# Tuning a nanobody against an acylphosphatase

The target is an acylphosphatase from the PVC group of bacteria.

Target sequence: MKLCRSAVNRYKHEMVSEEMKRLHIVFSGRVQGVGFRYAICQIAEPFDVTGFVRNLWDGDVEIVAEGAQQVLADFLIAVRDSRLARYVTGEQLSWGSAAGEYNEFGIAY

Starting nanobody, numbered sequentially along the chain: QVQLVESGGGLVQAGGSLRLSCAASGSVSSSDSMGWYRQAPGKQRELVAAINGRGSTWYADSVKGRFTLSRDNAKNTVYLQMNSLKPEDTAVYYCNVLGRSKYWGQGTQVTVSS

This is the structural model for those sequences.
Amino acid sequence: MKLCRSAVNRYKHEMVSEEMKRLHIVFSGRVQGVGFRYAICQIAEPFDVTGFVRNLWDGDVEIVAEGAQQVLADFLIAVRDSRLARYVTGEQLSWGSAAGEYNEFGIAY
Amino acid sequence: QVQLVESGGGLVQAGGSLRLSCAASGSVSSSDSMGWYRQAPGKQRELVAAINGRGSTWYADSVKGRFTLSRDNAKNTVYLQMNSLKPEDTAVYYCNVLGRSKYWGQGTQVTVSS
């Protein structure tokens, strides 16, 4: 039987004694139509992050991720170290406070 | 409180193998994501592998295909099998719960000689 989403979120909130952050990334380059969003979701799976990845109208890809600061830093390194790096020509990155807006990490539209 | 005990390091020739273990206790559950990090002298600690509670893994490109991370939830232990070791793998290896930055164990030294 699958665990209730609220139970999983409650456990993650107990671990939030660390400062929770929001990472916003916009990748430019040949980033649409190459499996980029799917690969980001695969990379995110073992990290305790919530949020989304989506295609933007202008051809860029947007990631929003919330989690502990160290987890987000490690997630960003994992993305930069991945096979996706060869498609990226530019990256815009900003950090902020988490608002607790997401329960999972997935593709948004 | 989390307690983490790393073991299995040692001196090995290039091309050799080692298996690291991380015994976790205290406030660590089988649903926690765990990672192995390494730190060479004068460098920042870097994540080399991660595994979630369901066994899904991630590896840094520098170790992909050579390192395998697994977990035994009954023993609350994670293992890092390191094959085809290279001198650049020389470091102190640490495990931790992802998202926890305050506590680190003593680590286990891995030295790969050419």
């Amino acid at each position: 039987m699958k665990l209730c989403r609220s139970a999983v979120n409650r456990y993650k909130h107990e671990m939030v004694s660390e400062e929770m952050k929001r990472l916003h990334i916009v990748f430019s380059g040949r980033v649409q139509g190459v499996g980029f969003r799917y690969a980001i979701c695969q990379i995110a799976e073992p990290f305790d992050v919530t949020g989304f990845v989506r295609n933007l109208w202008d051809g860029d890809v947007e990631i929003v991720a919330e989690g502990a600061q160290q987890v987000l830093a490690d997630f960003l390194i994992a993305v930069r170290d991945s096979r996706l790096a060869r498609y990226v020509t530019g990256e815009q990155l900003s950090w902020g406070s988490a608002a607790g807006e997401y329960n999972e990490f997935g593709i948004a539209y | 409180q989390v307690q983490l005990v790393e073991s299995g390091g040692g001196l090995v020739q290039a091309g050799g193998s080692l298996r690291l273990s991380c015994a976790a206790s205290g406030s660590v559950s089988s649903s926690d994501s765990m990672g192995w990090y390494r730190q060479a002298p004068g460098k920042q600690r870097e994540l080399v592998a991660a595994i979630n509670g369901r066994g899904s893994t991630w590896y840094a490109d520098s170790v992909k295909g050579r390192f395998t991370l697994s977990r035994d939830n009954a023993k609350n232990t994670v293992y890092l099998q390191m094959n085809s070791l290279k001198p650049e793998d020389t470091a102190v290896y640490y495990c931790n719960v992802l998202g926890r930055s305050k506590y680190w164990g003593q680590g286990t030294q891995v030295t790969v000689s050419s």

All structures and binding changes described here come from computation, not from experiment.

## 1. W58Y

What happens when Trp58 in the nanobody's CDR2 becomes tyrosine? W58Y is predicted to boost binding, so this candidate becomes the parent sequence, the basis for further mutations. Tyrosine keeps tryptophan's packing against target Pro46, Phe47 and Ala78, a nonpolar patch suited to an aromatic ring.

Elsewhere, binder Arg54 gains a salt bridge to target Glu45, while binder Leu98 and Tyr103 reach target Val71 and His13, respectively. The smaller ring may let the nanobody settle more closely.

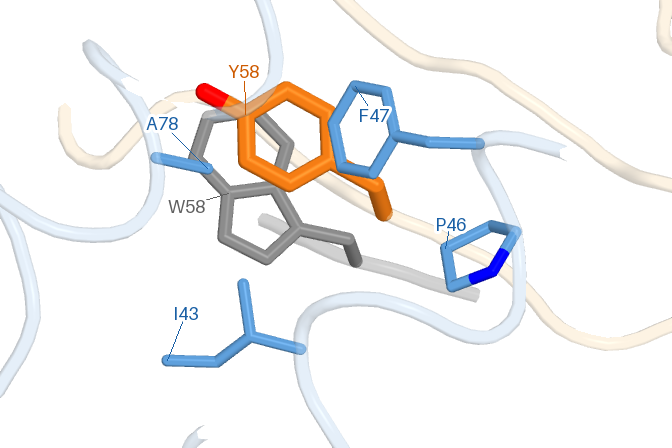
W58Y, with the old side chain in gray, the new one in orange, and target Ile43, Pro46, Phe47 and Ala78 in blue. Each close-up shows one of several predicted models, with close polar atoms joined by dashes; the discussion ignores those that don't recur across predictions.

## 2. S56A

How does alanine fare in place of Ser56 in CDR2? This mutation is also predicted to boost binding, and it joins the parent sequence. The serine only grazes target Glu45 and Pro46, whereas alanine packs against Glu45. A methyl group may suit the carbon stem of that glutamate better than an underused hydroxyl. The gain comes despite binder Lys102 losing contact with target Val16.

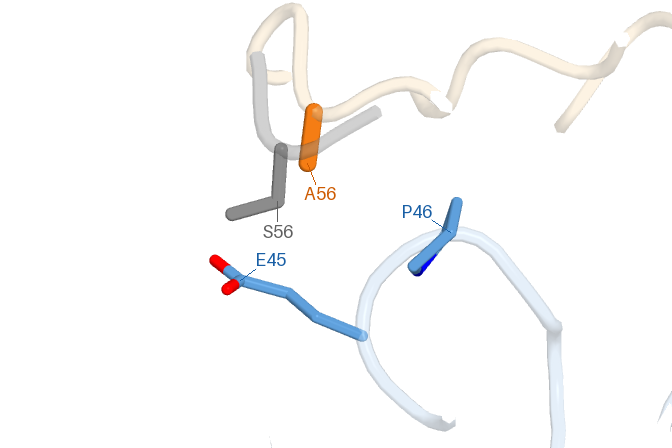
S56A beside target Glu45 and Pro46.

## 3. S33E

What does glutamate do at Ser33 in CDR1? S33E is predicted to diminish binding sharply and is discarded. The serine hydrogen-bonds to target Asp48 and to the backbone of target Pro46, but the mutant cannot be placed reliably on the target. Glutamate probably fails because it swaps a compact hydrogen-bond donor for a longer, negative side chain beside an aspartate.

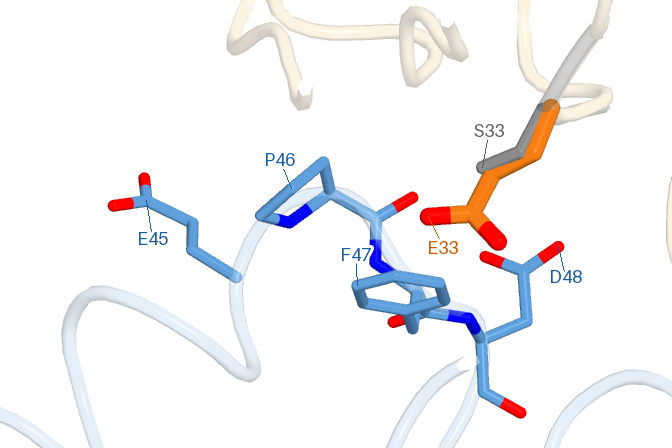
S33E laid onto the parent's pose, near target Pro46, Phe47 and Asp48.

## 4. S33D/Y103F

What about aspartate at Ser33, together with phenylalanine at Tyr103 in CDR3? The pair is predicted to diminish binding greatly, and the parent sequence stays. In the parent, Ser33 bonds to target Pro46 and Asp48 while Tyr103 packs against target Glu14. The candidate has no dependable binding geometry. Repulsion from Asp48 would fit the S33E result, although removing the tyrosine hydroxyl may contribute.

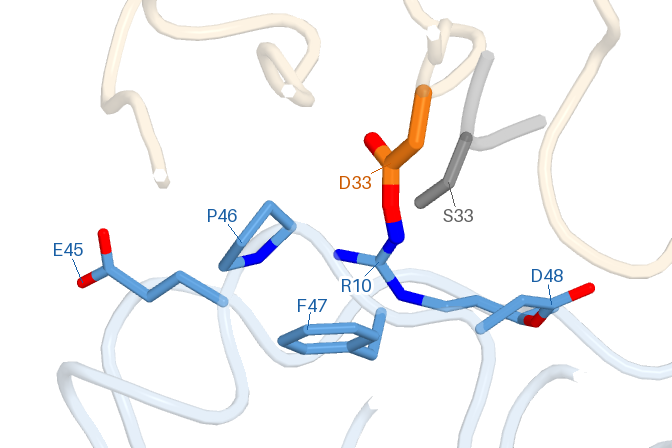
S33D near target Glu45, Pro46, Phe47 and Asp48.

## 5. Y103P

How does CDR3 respond to proline at Tyr103? Binding is predicted to diminish steeply, so Y103P is dropped. Tyrosine's packing against target Glu14 gives way to no lasting contact, the nanobody shifts, and binder Ser33 loses its hydrogen bond to target Asp48. Proline restricts the backbone and lacks an amide hydrogen, so it may distort the base of CDR3 and disturb the wider interface.

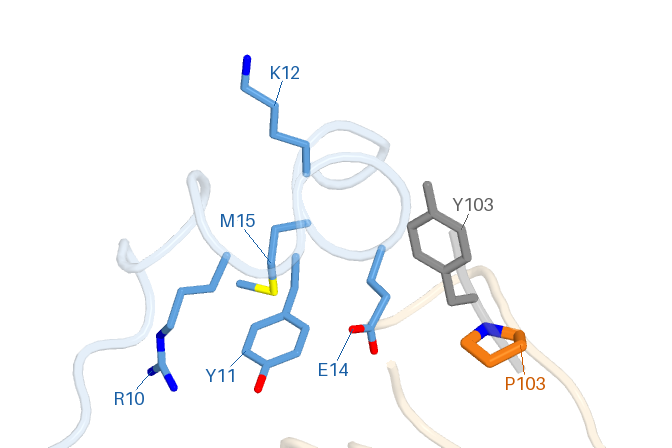
Y103P with the target stretch from Arg10 to Met15, including Glu14.

## 6. A56M/T57S

What follows from methionine at Ala56 and serine at Thr57, both in CDR2? Together they are predicted to diminish binding heavily, and neither is kept. In the parent, Ala56 rests against target Glu45 and Thr57 just brushes target Pro46. With both changed, the model finds no convincing complex. Methionine may be too long for its spot, or the loop may need threonine's branched shape.

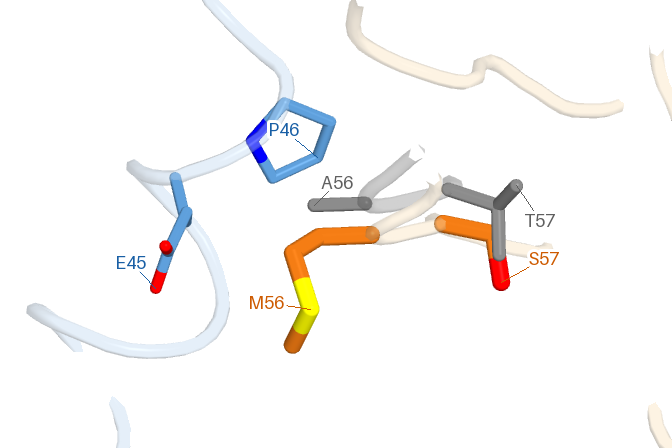
A56M/T57S beside target Glu45 and Pro46.

## 7. Y103L

Where does leucine at Tyr103 lead? Y103L is predicted to leave binding essentially unchanged, and the parent sequence is retained. Leucine loses tyrosine's packing against target Glu14, makes no steady replacement, and the nanobody repositions. That contact therefore seems dispensable, which suggests that proline's penalty has another source, such as backbone shape.

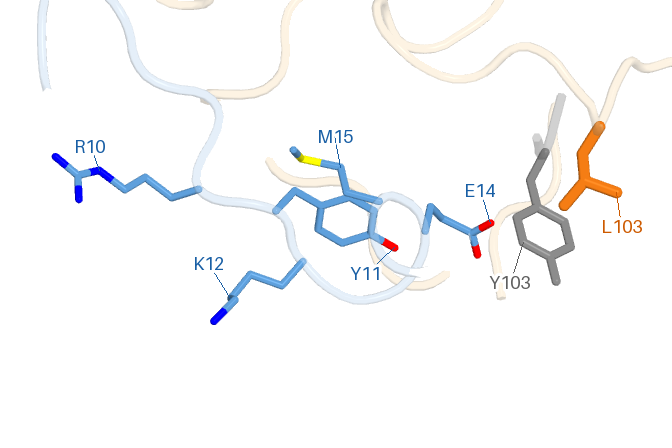
Y103L near target Lys12, Glu14 and Met15.

## 8. S101A/Y103N

What if CDR3 takes alanine at Ser101 and asparagine at Tyr103? This candidate is predicted to diminish binding and is set aside. Ser101 hydrogen-bonds to target Glu18 through both backbone and side chain, and Tyr103 lies against target Glu14. Neither replacement holds on to the target. The binding orientation changes, and binder Arg54 loses its salt bridge to target Glu45. These losses may add up, but the two mutations' shares cannot be separated.

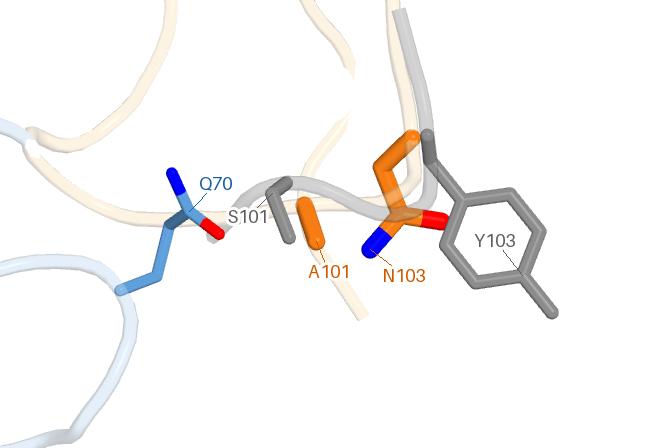
S101A/Y103N with the old binder laid onto the new pose, and target Gln70 drawn.

## 9. D32S/K102R

How do serine at Asp32 in CDR1 and arginine at Lys102 in CDR3 work together? Predicted binding stays about level, so the pair is not adopted. Binder position 32 has no consistent target contact before or after. Lys102 only skims target Ser17 and Glu18, while Arg102 hydrogen-bonds to the Ser17 backbone in a shifted complex. Arginine is a versatile donor, but a bond that may be exposed to competing water need not bring a net gain.

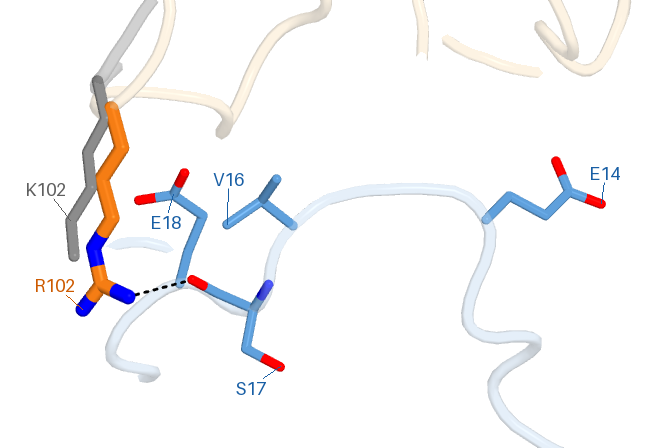
K102R near target Val16, Ser17 and Glu18.

## 10. R100K

What comes of exchanging Arg100 in CDR3 for lysine? R100K is predicted to make little difference to binding, and the parent sequence stands. Both long, positive side chains pack against target Met15, presumably through their carbon stems. The nanobody moves and binder Ser101 loses a hydrogen bond to target Glu18, suggesting that this bond is not essential.

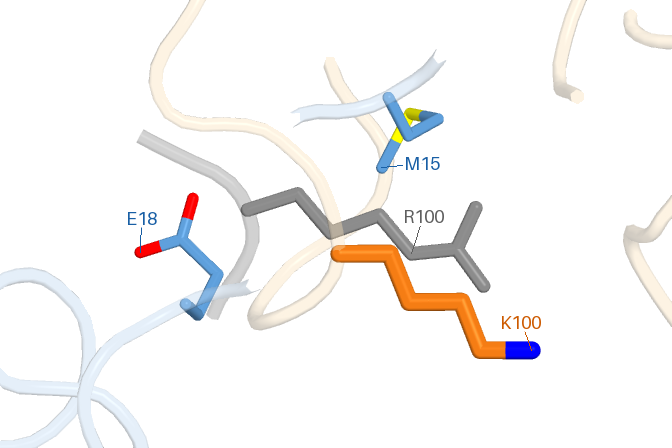
R100K with the old binder laid onto the new pose, near target Met15 and Glu18.

## 11. Y103T

How does threonine perform at Tyr103 in CDR3? The mutation is predicted to diminish binding and is left behind. Packing against target Glu14 disappears without replacement, and the complex rearranges. Leucine does the same at no evident cost, so the contacts do not explain the difference. A larger, more hydrophobic side chain may support CDR3 better.

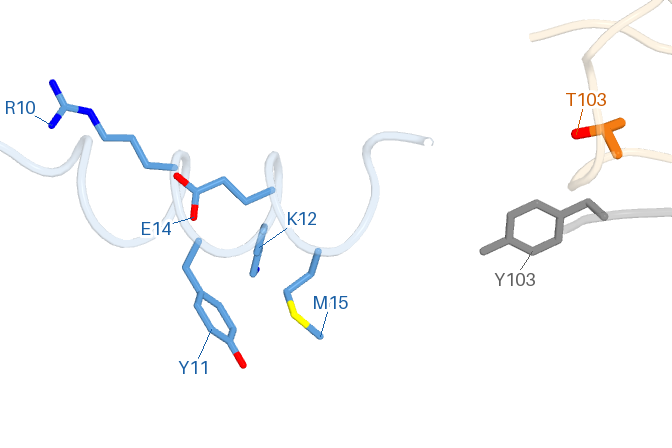
Y103T near target Lys12, Glu14 and Met15.

## 12. Y58V/L98I

What is the effect of valine at Tyr58 in CDR2 with isoleucine at Leu98 in CDR3? The combination is predicted to diminish binding severely and goes no further. In the parent, Tyr58 covers target Pro46, Phe47 and Ala78, and Leu98 also presses on Phe47. The candidate's placement is too uncertain to assign contacts. Both replacements are hydrophobic, but valine's short reach or isoleucine's branching near the backbone could spoil the fit.

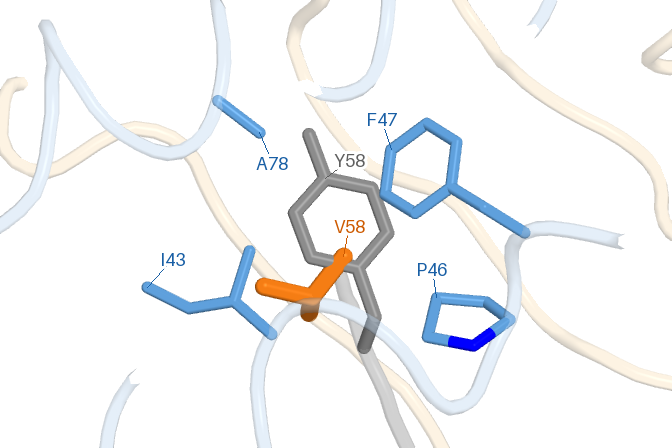
Y58V beside target Ile43, Pro46, Phe47 and Ala78.

## 13. N52V/L98N

What happens with valine at Asn52 in CDR2 and asparagine at Leu98 in CDR3? Binding is predicted to diminish substantially, leaving the parent sequence in place. Asn52 hydrogen-bonds to the backbone of target Glu45 and packs against target Pro46, while Leu98 meets target Phe47. No trustworthy complex emerges for the mutant. Valine's side chain cannot hydrogen-bond, and asparagine brings a polar group to an aromatic surface, so either could be responsible.

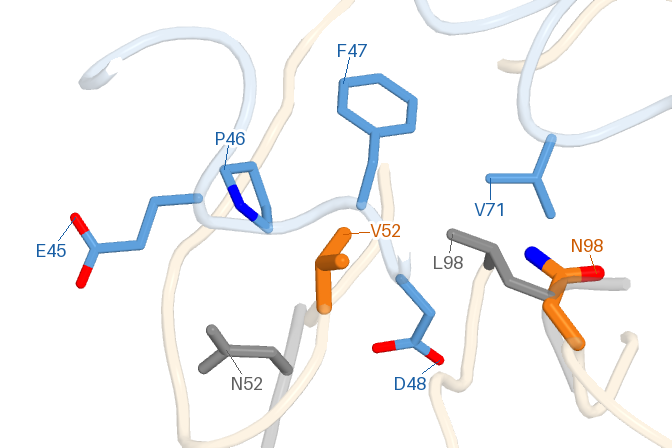
N52V/L98N laid onto the parent's pose, near target Glu45, Pro46, Phe47 and Val71.

## 14. L98N/Y103W

And if asparagine at Leu98 is paired with tryptophan at Tyr103, both in CDR3? This pair is predicted to diminish binding drastically and is also rejected. The original residues pack against target Phe47 and Glu14, respectively, but the model cannot settle on a position for the mutant. A second large loss with Asn98 hints that the site prefers nonpolar chemistry, though L98N is never tested alone.

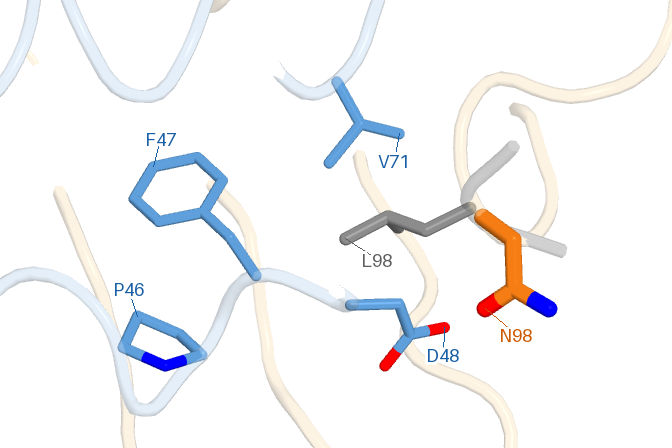
L98N near target Pro46, Phe47, Asp48 and Val71.

## 15. G99F

What does phenylalanine do at Gly99 in CDR3? G99F is predicted to diminish binding by a wide margin and is not carried forward. Glycine sits in faint contact with target Glu18, Ala68 and Val71, and with phenylalanine there is no credible docking arrangement. The ring probably needs more room than this gap provides.

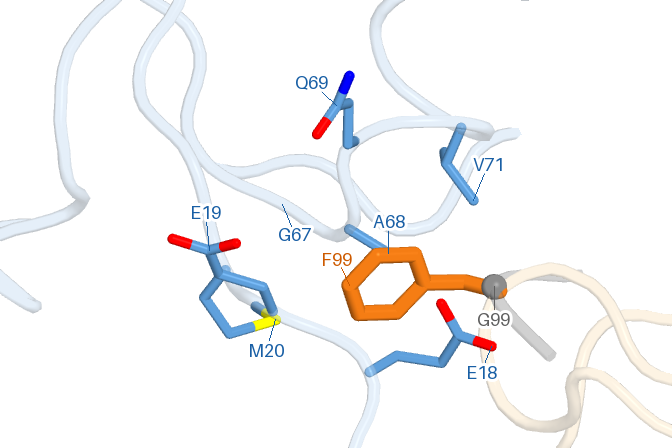
G99F laid onto the parent's pose, near target Glu18, Ala68 and Val71.

## 16. L98P/G99A

How does CDR3 fare with proline at Leu98 and alanine at Gly99? The pair is predicted to boost binding greatly, and this candidate becomes the parent sequence. Where Leu98 packs against target Phe47, Pro98 meets the target helix at Gln70 and Val71. Ala99 trades glycine's glancing contacts with target Glu18, Ala68 and Val71 for packing against target Asp48.

As the nanobody shifts, its Ala50 takes up contact with target Phe47 and its Tyr37 packs against target Asp74. The gain survives the loss of binder Arg54's salt bridge to target Glu45 and binder Ser101's hydrogen bond to target Glu18. It also survives binder Asp32 approaching the like-charged target Asp48. Proline and alanine may stiffen CDR3 into a better-fitting shape, but neither can be credited alone.

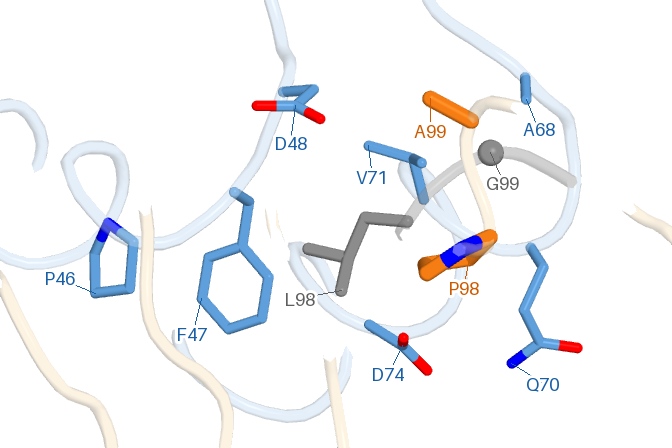
L98P/G99A with target Phe47, Asp48, Gln70, Val71 and Asp74.

## What this target wants from a binder

The best design carries S56A/W58Y/L98P/G99A. It is predicted to bind far better than the starting nanobody, with a confidently modelled interface.

Final sequence: QVQLVESGGGLVQAGGSLRLSCAASGSVSSSDSMGWYRQAPGKQRELVAAINGRGATYYADSVKGRFTLSRDNAKNTVYLQMNSLKPEDTAVYYCNVPARSKYWGQGTQVTVSS

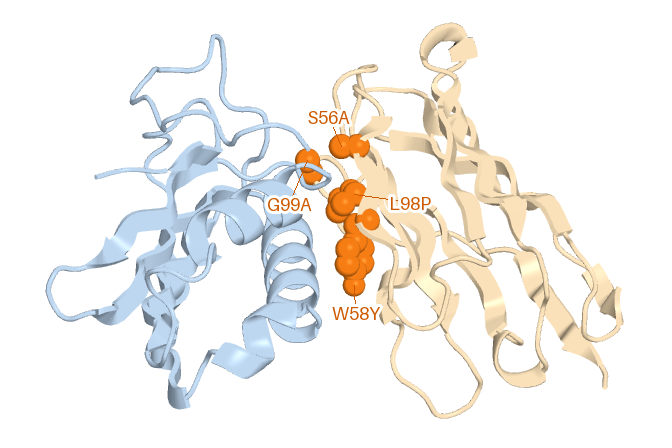
The final complex, with the target in pale blue, the binder in pale orange, and side chains that differ from the start as orange spheres.

The predictions favor a binder that grips the target from Glu45 to Asp48 and along the helix bearing Gln70, Val71, Asp74 and Ala78. On the binder, Ser33 and Asn52 supply compact hydrogen-bonding groups, with Ser33 reaching target Pro46 and Asp48, and Asn52 the target's Glu45 backbone. An aromatic ring at binder position 58, preferably tyrosine, covers target Pro46, Phe47 and Ala78.

Small nonpolar residues are favored at binder position 56 and, as a Pro-Ala pair, at 98 and 99. Binder Leu47 and Ala50 pack against target Phe47, and framework Tyr37 hydrogen-bonds to target Asp74, although none of these is tested by mutation.

The predictions argue against an acidic side chain at binder position 33, a bulky ring at 99, and proline or threonine at 103. Less certainly, because the evidence comes from paired mutations, they discourage a long side chain at 56, valine at 52 or 58, and asparagine at 98. Contacts with target Glu14 through Glu18 appear optional, and close packing around target Pro46, Phe47 and Asp48 seems the better investment.